The target is a PsbP C-terminal domain-containing protein from Ramlibacter.

Target sequence: MPCRFPCAALLLASACIAAAAQDVKLFDSRGLRGSEGVSVRLPLPASWHKVEPEDDLALAEFRGPQGQATGILQIARRRLRAGADAACAPARAPELLRQLPEEEADTRITDVFARQVAGRPGYEVHYERDAAPAFLAVRSVIVCLKDSRLLVSCGGTAAAKPALADLEPACQHVLENVEISED

Starting minibinder sequence: MNKEIYKKARKIVDENPDITYKDLIKRLKEYFKSRGVDLDDFSDKEKVKLPFVLISIMMSYLLR

This is the structural model for those sequences.
């Protein structure tokens, strides 16, 4: 296929590969217990199903197949106490390392940084568990709201460490498309 | 039982803002062992879920 713009044809082929993106469905927190005054909306893989959360402050939890891994998504909210610091100043990201688990019990924090989530200040934390019988990788965002901390955690487990990479496109899409409103 | 573990974990973290993950696990094991429950006897699935839920609890208390 010789031509002036063979790159355009190759780009279209590359776009076809990218178009194999996974089907999604929308989560909406409206009507859920504990979500009063805060609306959280986000996309997640259509093949993931709602499960009963183990933590009482979780608004929702989902699980499902993700390539050779099992995906997990949890949305949780903690109301702030009186006098709590409501701001997520970017300079405080290093402080999270002192409060999070270190390389203990096979769990390791692999990244911590400040970021915006749905136009609000927050932080993103990456952690892994690197031990049999299953490997874990999670991306969590903490969002600072007026009266709460909102936590959105996306990741999952796999029997083999390389399979954890199958989680990344789904969790990237979830975390980059979170929408939040406060009353 | 799992809900009781995480309820206790949340109370410990709430009362001890600087607690490490290692110390949280240690306190949970001691507390439940004194009540006849050995957390080390949990299935492999439960053992993998434990760090996910505990870290989520701890992160929800960050920057108090």
């Amino acid at each position: 296929m010789p031509c002036r713009f063979p790159c355009a044809a190759l780009l279209l082929a590359s776009a076809c590969i990218a178009a194999a993106a996974q089907d999604v469905k929308l989560f909406d927190s409206r009507g859920l217990r504990g979500s009063e005054g805060v609306s959280v909306r986000l996309p997640l893989p259509a093949s993931w199903h709602k499960v009963e959360p183990e933590d009482d402050l979780a608004l929702a939890e989902f699980r499902g197949p993700q390539g050779q891994a099992t995906g997990i998504l949890q949305i949780a909210r903690r109301r702030l106490r009186a006098g709590a610091d409501a701001a997520c100043a970017p300079a405080r990201a290093p402080e999270l390392l002192r409060q999070l688990p270190e390389e203990e019990a096979d769990t390791r924090i692999t990244d911590v940084f400040a970021r915006q989530v749905a136009g609000r200040p927050g932080y993103e934390v990456h952690y892994e568990r690197d031990a049999a019988p299953a490997f874990l990788a999670v991306r969590s965002v903490i969002v600072c709201l007026k009266d709460s901390r909102l936590l959105v955690s996306c990741g999952g487990t796999a029997a083999a460490k390389p399979a954890l990479a199958d989680l990344e496109p789904a969790c990237q899409h979830v975390l980059e498309n979170v929408e939040i409103s406060e009353d | 039982m799992n809900k009781e573990i995480y309820k206790k974990a949340r109370k410990i973290v709430d009362e001890n803002p600087d607690i490490t993950y290692k110390d949280l696990i240690k306190r949970l094991k001691e507390y439940f062992k004194s009540r006849g429950v050995d957390l080390d006897d949990f299935s492999d699935k439960e053992k993998v879920k434990l760090p996910f839920v505990l870290i989520s609890i701890m992160m929800s208390y960050l920057l108090r």

The structures here were all computed, not measured, so every effect on binding should be read as a prediction.

The first step was I57T. Ile57, in the binder's third helix, rested against Asp55 in a loop of the target. Computed binding fell sharply, and the starting design remained the parent. The variant had no reliable placement on the target, so there were no new contacts to interpret. Threonine is smaller and more polar than isoleucine, and the lost nonpolar bulk may have mattered.

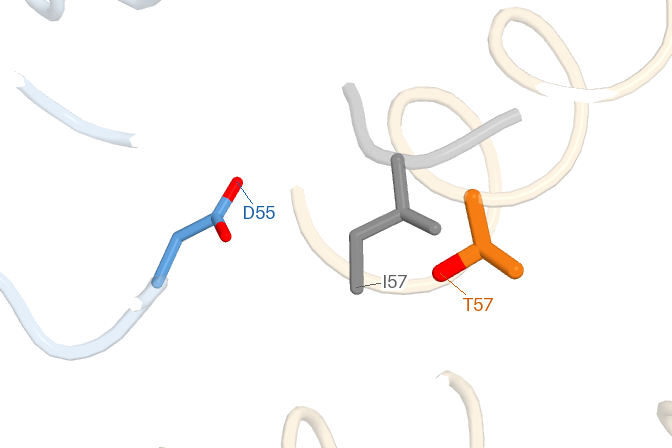
The I57T edit beside the target's Asp55, with the old side chain in gray, the new one in orange and target residues in blue. Here and below, any dashes link polar atoms that lie close in one sampled model; the discussion ignores those that don't recur across predictions.

Next came R10H, in the first helix, where Arg10 formed a salt bridge with the target's Asp55 and leaned on its Leu57. The variant outperformed the parent in silico and took its place. His10 kept the Leu57 contact and met Asp55 with a hydrogen bond. Some contacts elsewhere disappeared, including a salt bridge from binder Lys3 to target Glu52. A compact ring may have fitted this loop more comfortably than a long, flexible arginine.

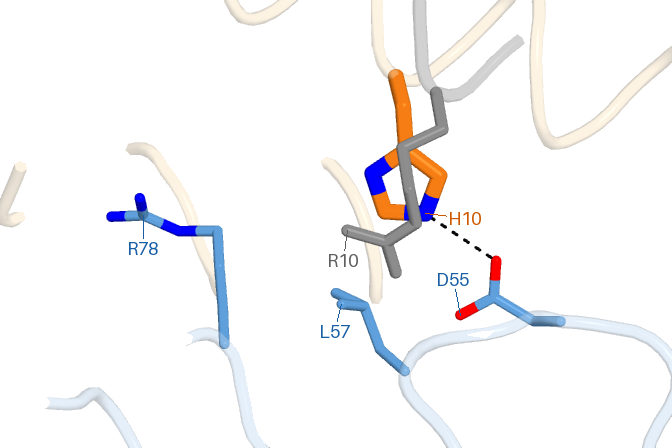
R10H, shown with Asp55, Leu57 and Arg78 of the target.

K49V replaced a third-helix lysine that made salt bridges with the target's Glu54 and Glu61. Computed binding was essentially unchanged, and the edit was not carried forward. Val49 lost those bridges and only grazed the target's Arg63. The charge pairs were apparently worth little on balance, perhaps because the lysine also had that positive arginine as a neighbor.

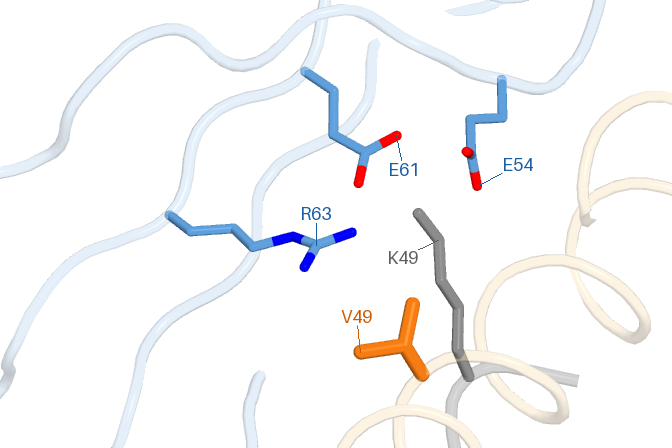
K49V among the target's Glu54, Glu61 and Arg63.

In the second helix, K22R altered a lysine that paired with the target's Glu103. The modelled interaction held about level, so the parent kept its lysine. Arg22 formed a salt bridge with the adjacent Glu102 instead. With several glutamates in a row on the target, either positive side chain could probably find an equivalent partner.

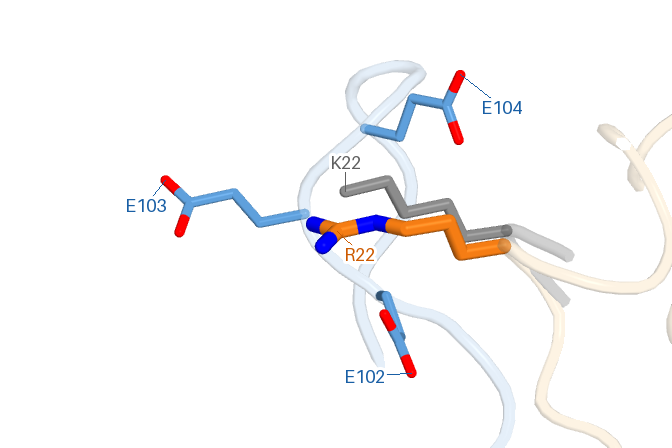
K22R alongside target residues Glu102, Glu103 and Glu104.

The following step, S60D, returned to the third helix. Ser60 lay against the target's Arg78 and shared a backbone hydrogen bond with it. This variant underperformed badly in silico and was dropped. No trustworthy bound arrangement emerged, which left the cause uncertain. An aspartate near an arginine sounds attractive, but the site may have lacked the room or the access to water that a charged group needs.

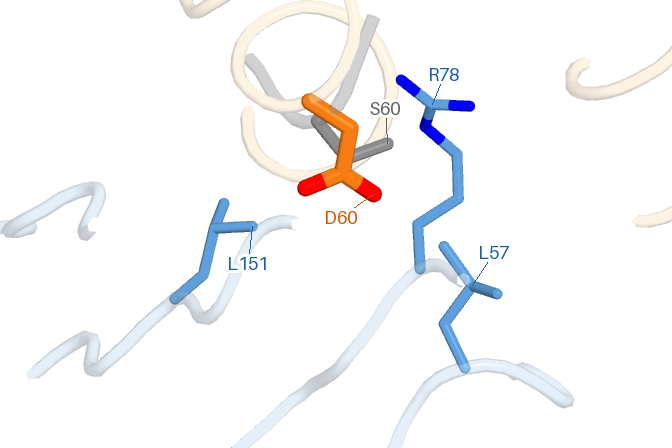
S60D overlaid on the parent's pose, with the target's Leu57, Arg78 and Leu151.

One position along, Y61W exchanged a tyrosine that also sat against the target's Arg78. Computed binding went down, and the tyrosine stayed. Trp61 touched both Arg78 and Arg81 of the target, but binder Ile57 lost its contact with target Asp55, and binder Val48 changed partners. The larger ring may have gained its extra reach by disturbing the fit elsewhere along the helix.

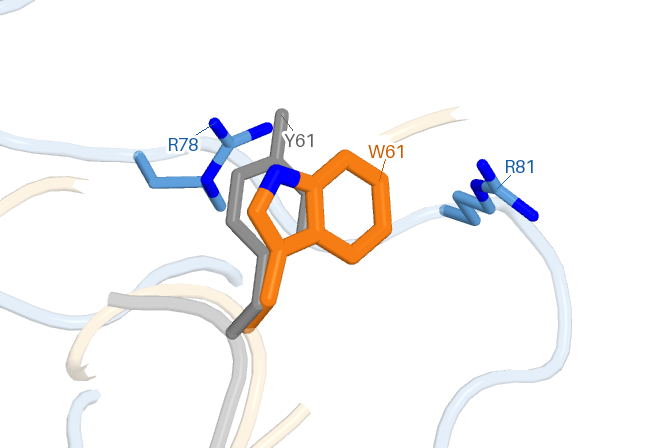
Y61W with the target's Arg78 and Arg81.

Y6D changed a first-helix tyrosine that lay across the target's Glu54 and Asp55. The modelled interaction became much weaker, and the edit was discarded. The variant could not be placed on the target with any certainty. A plausible explanation is that it both removed a broad aromatic surface and put a negative charge against an acidic loop.

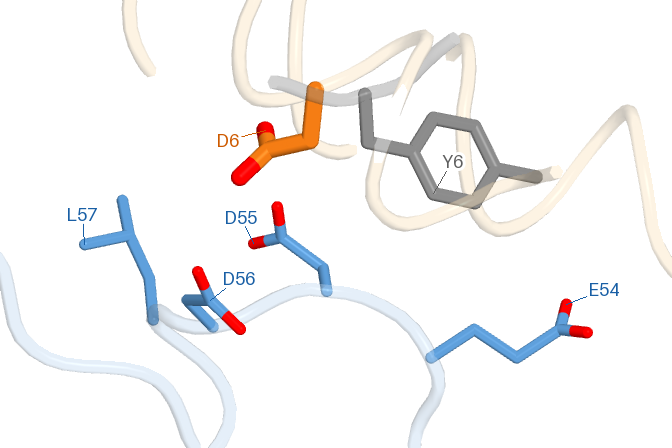
Y6D superimposed on the parent's pose, near target residues Glu54, Asp55, Asp56 and Leu57.

I57R revisited the binder isoleucine that rested on the target's Asp55. Computed binding dropped steeply, leaving the parent in place. Arg57 ended up near the target's Arg78, positive against positive, instead of pairing with the aspartate. The binder shifted, and other like charges came together: binder Asp40 with target Glu104, and binder Lys47 with target Arg129. Repulsion probably contributed here, although the threonine result suggests that giving up the nonpolar isoleucine was costly in itself.

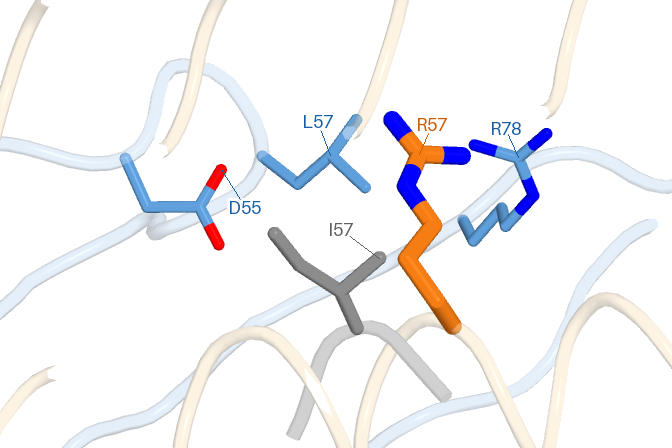
I57R amid the target's Asp55, Leu57 and Arg78.

I55F edited another third-helix isoleucine, whose contact was with Tyr127 on one of the target's strands. The modelled interaction got stronger, and this variant, now carrying R10H/I55F, became the parent. Phe55 kept the Tyr127 contact and also reached the target's Val138 and Ser140, while binder Ser56 gained a hydrogen bond to target Gln74. The flat ring likely covered a part of the sheet that isoleucine had left unfilled, outweighing contacts lost at binder Val48 and Leu62.

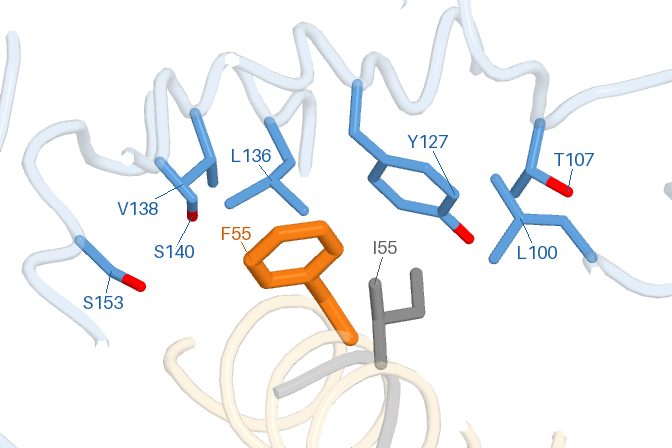
I55F with surrounding target residues, including Tyr127, Val138 and Ser140.

S56N then changed the binder serine that had just acquired that hydrogen bond to Gln74. It underperformed the new parent in silico and was set aside. Asn56 bonded to the target's Gln74 and Ser153 and touched its Leu151, but the binder moved from its earlier position. The added contacts may have come at the price of a side chain too large to let the helix sit as before.

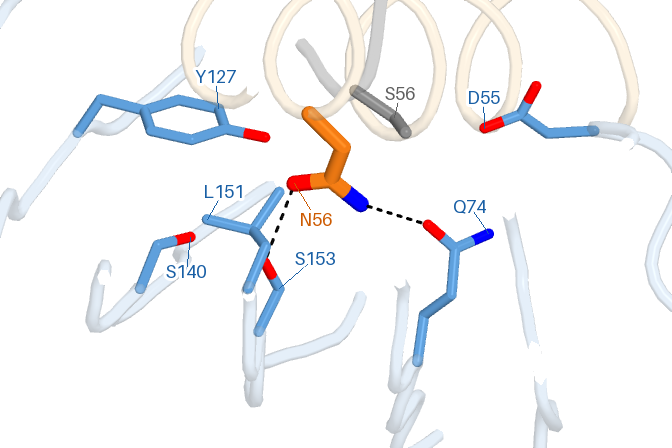
S56N facing the target's Gln74, Leu151 and Ser153.

H10R restored the original arginine, this time with Phe55 present. His10 had been hydrogen-bonded to the target's Asp55 and in contact with its Leu57. Computed binding went down by a wide margin, so histidine was retained. Arg10 recovered its salt bridge to Asp55 and still touched Leu57, yet the binder shifted, and its Asn2 and Lys3 lost their hold on the target's Glu54. This agreed with the earlier comparison and suggested that histidine let the first helix settle better against the loop.

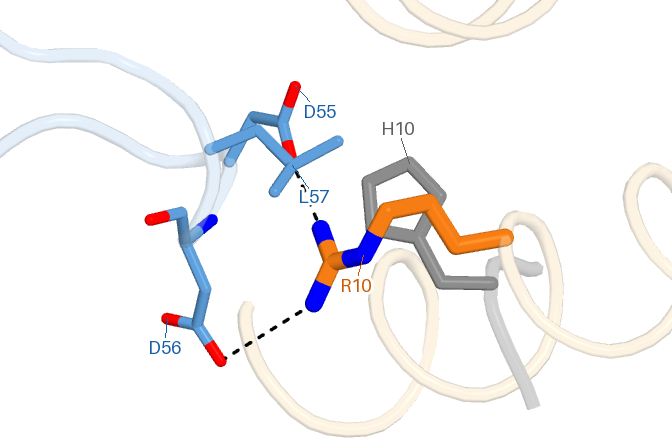
H10R next to Asp55, Asp56 and Leu57 of the target.

S56Q put a longer amide in place of the serine bonded to the target's Gln74. The modelled interaction weakened, and the parent was unchanged. Gln56 made hydrogen bonds with the target's Gln74, Ser140 and Ser153, and once again the binder was displaced. Both amides therefore added hydrogen bonds without a predicted benefit, which points to limited space between the helix and the sheet.

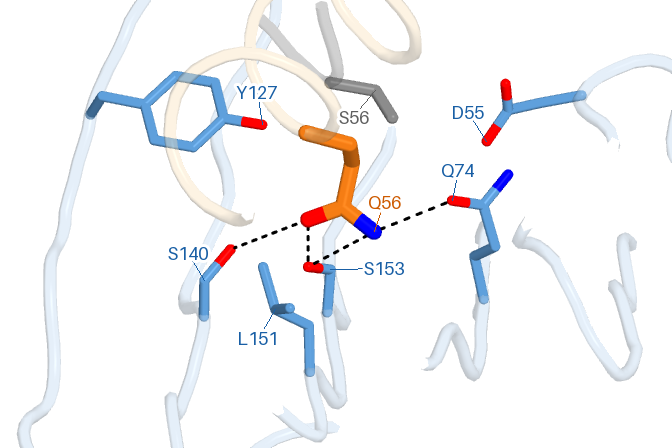
S56Q with target residues Gln74, Ser140 and Ser153.

Near the start of the first helix, N2S shortened an asparagine that both touched and hydrogen-bonded to the target's Glu54. Computed binding declined, and the edit was not kept. Ser2 still touched Glu54, but the hydrogen bond was gone. Serine was probably too short to present its polar group where asparagine had.

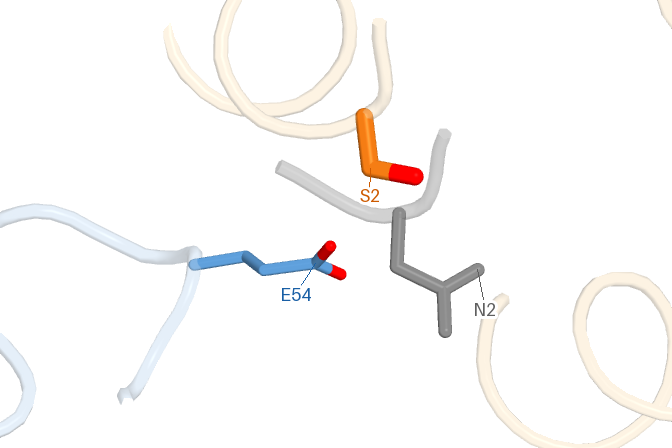
N2S beside the target's Glu54.

K49E reversed the charge of the binder lysine that bridged to the target's Glu54 and Glu61 while sitting close to its Arg63. The variant underperformed in silico, so Lys49 remained. Glu49 formed a salt bridge with Arg63, while farther along the helix binder Met59 lost contact with target Ile142. Since valine had been tolerated here in an earlier parent, the likelier problem was the new negative charge near the target's glutamates, more than the loss of the lysine's bridges.

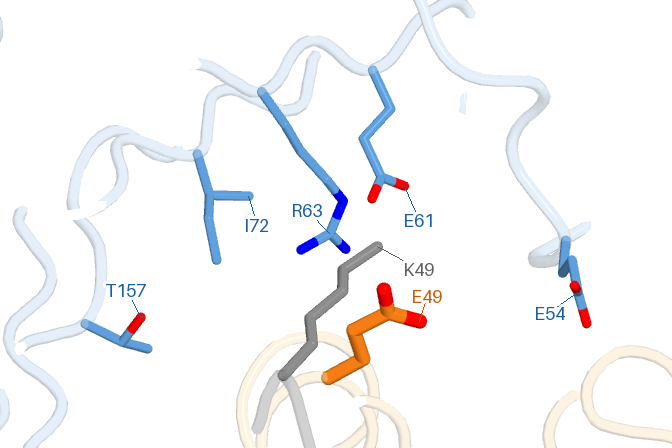
K49E with nearby target residues, including Glu54, Glu61 and Arg63.

Y6F removed only the hydroxyl from the binder tyrosine lying on the target's Glu54 and Asp55. The modelled interaction got weaker, and tyrosine was kept. Phe6 touched the same residues, so the local contacts did not explain the loss. In the third helix, however, binder Phe52 lost contact with target Ser153, and binder Ser56 lost its bond to target Gln74. The hydroxyl may have helped indirectly to position the binder.

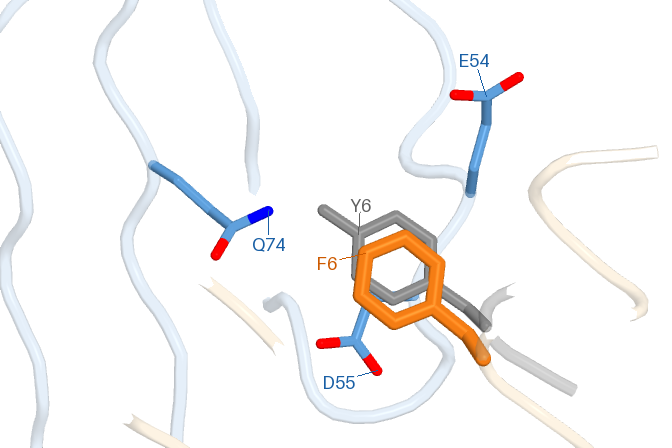
Y6F with the target's Glu54, Asp55 and Gln74.

K7E flipped the charge of a first-helix lysine that only brushed the target's Asp56. Computed binding went down, and the parent stood. Glu7 placed a negative charge close to that aspartate, and the contacts from binder Lys3 to target Glu54 and from binder Lys49 to target Glu61 disappeared. Charges act over a distance, so even this peripheral position could plausibly feel the acidic loop.

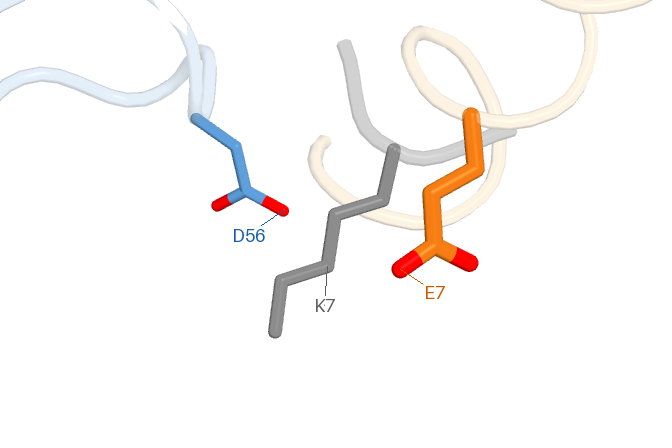
K7E near the target's Asp56.

K3E made the same swap one helical turn earlier, where Lys3 lay against the target's Glu54. This variant fell far behind the parent in silico and was not adopted. Glu3 kept only a marginal contact with Glu54, and the salt bridge between binder Lys49 and target Glu61 was lost. Repulsion from the acidic loop was again the likely cause, here compounded by the loss of a direct contact.

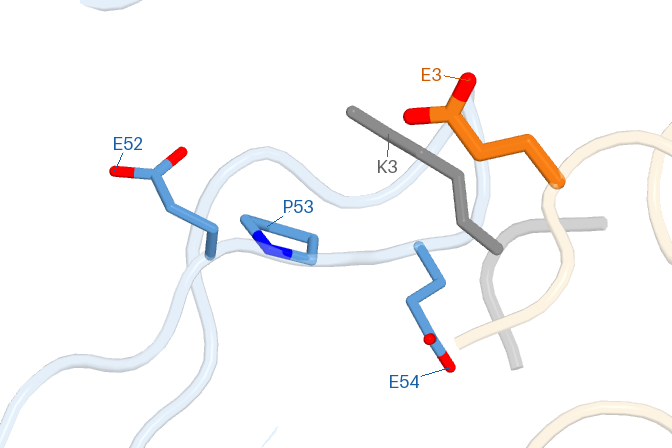
K3E alongside target residues Glu52, Pro53 and Glu54.

L62D altered the far end of the third helix, where Leu62 nestled against the target's Leu96, Gln99 and Leu100. The modelled interaction was far weaker, and the leucine stayed. Asp62 touched the target's Leu96 and hydrogen-bonded to its Tyr123, but no longer reached Gln99 or Leu100, and binder Ser56 lost its bond to target Gln74. The new hydrogen bond probably could not repay the cost of putting a charge into a largely nonpolar patch.

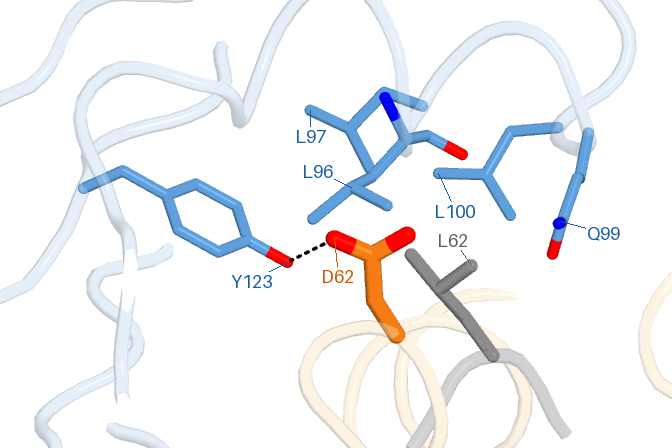
L62D among the target's Leu96, Gln99, Leu100 and Tyr123.

The best design overall carried R10H/I55F. Its computed binding was far better than that of the starting design, and its interface was predicted with confidence.

Final sequence: MNKEIYKKAHKIVDENPDITYKDLIKRLKEYFKSRGVDLDDFSDKEKVKLPFVLFSIMMSYLLR

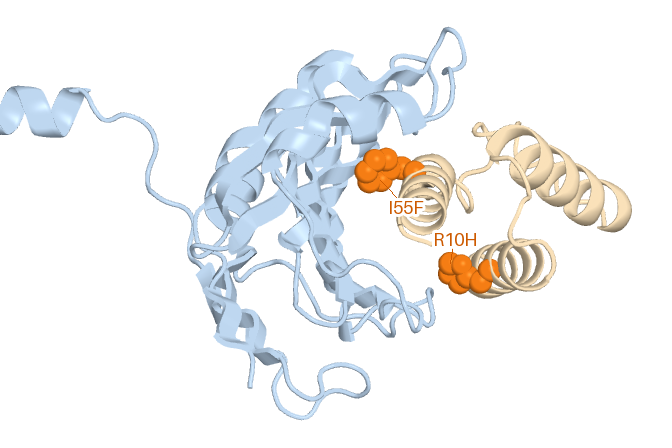
The final complex, with the target in pale blue, the binder in pale orange and the side chains changed from the start as orange spheres.

The predictions favor a binder whose third helix lays nonpolar side chains across the target's sheet. At binder position 55, phenylalanine is preferred to isoleucine against the target's Tyr127, Val138 and Ser140, and position 62 favors leucine over aspartate beside the target's Leu96 and Leu100. Binder Pro51, Phe52, Met58, Met59 and Leu63 also contribute to this modelled surface, though none was varied. Around them, the models favor a small serine at 56 for the target's Gln74, serine at 60 by its Arg78, isoleucine at 57 and tyrosine at 61.

Against the target's acidic loop, Glu54 to Asp56, the preferred first helix has asparagine at 2 and histidine at 10 for hydrogen bonding, tyrosine at 6, and lysines at 3 and 7. There is some latitude at binder position 22, where arginine matched lysine, and at 49, where valine did.

The predictions argue against acidic side chains at binder positions 3, 6, 7, 49, 60 and 62, threonine or arginine at 57, and larger amides at 56. They also caution against judging an edit by the bonds it adds, because a new salt bridge or hydrogen bond often came with weaker computed binding when the rest of the interface moved.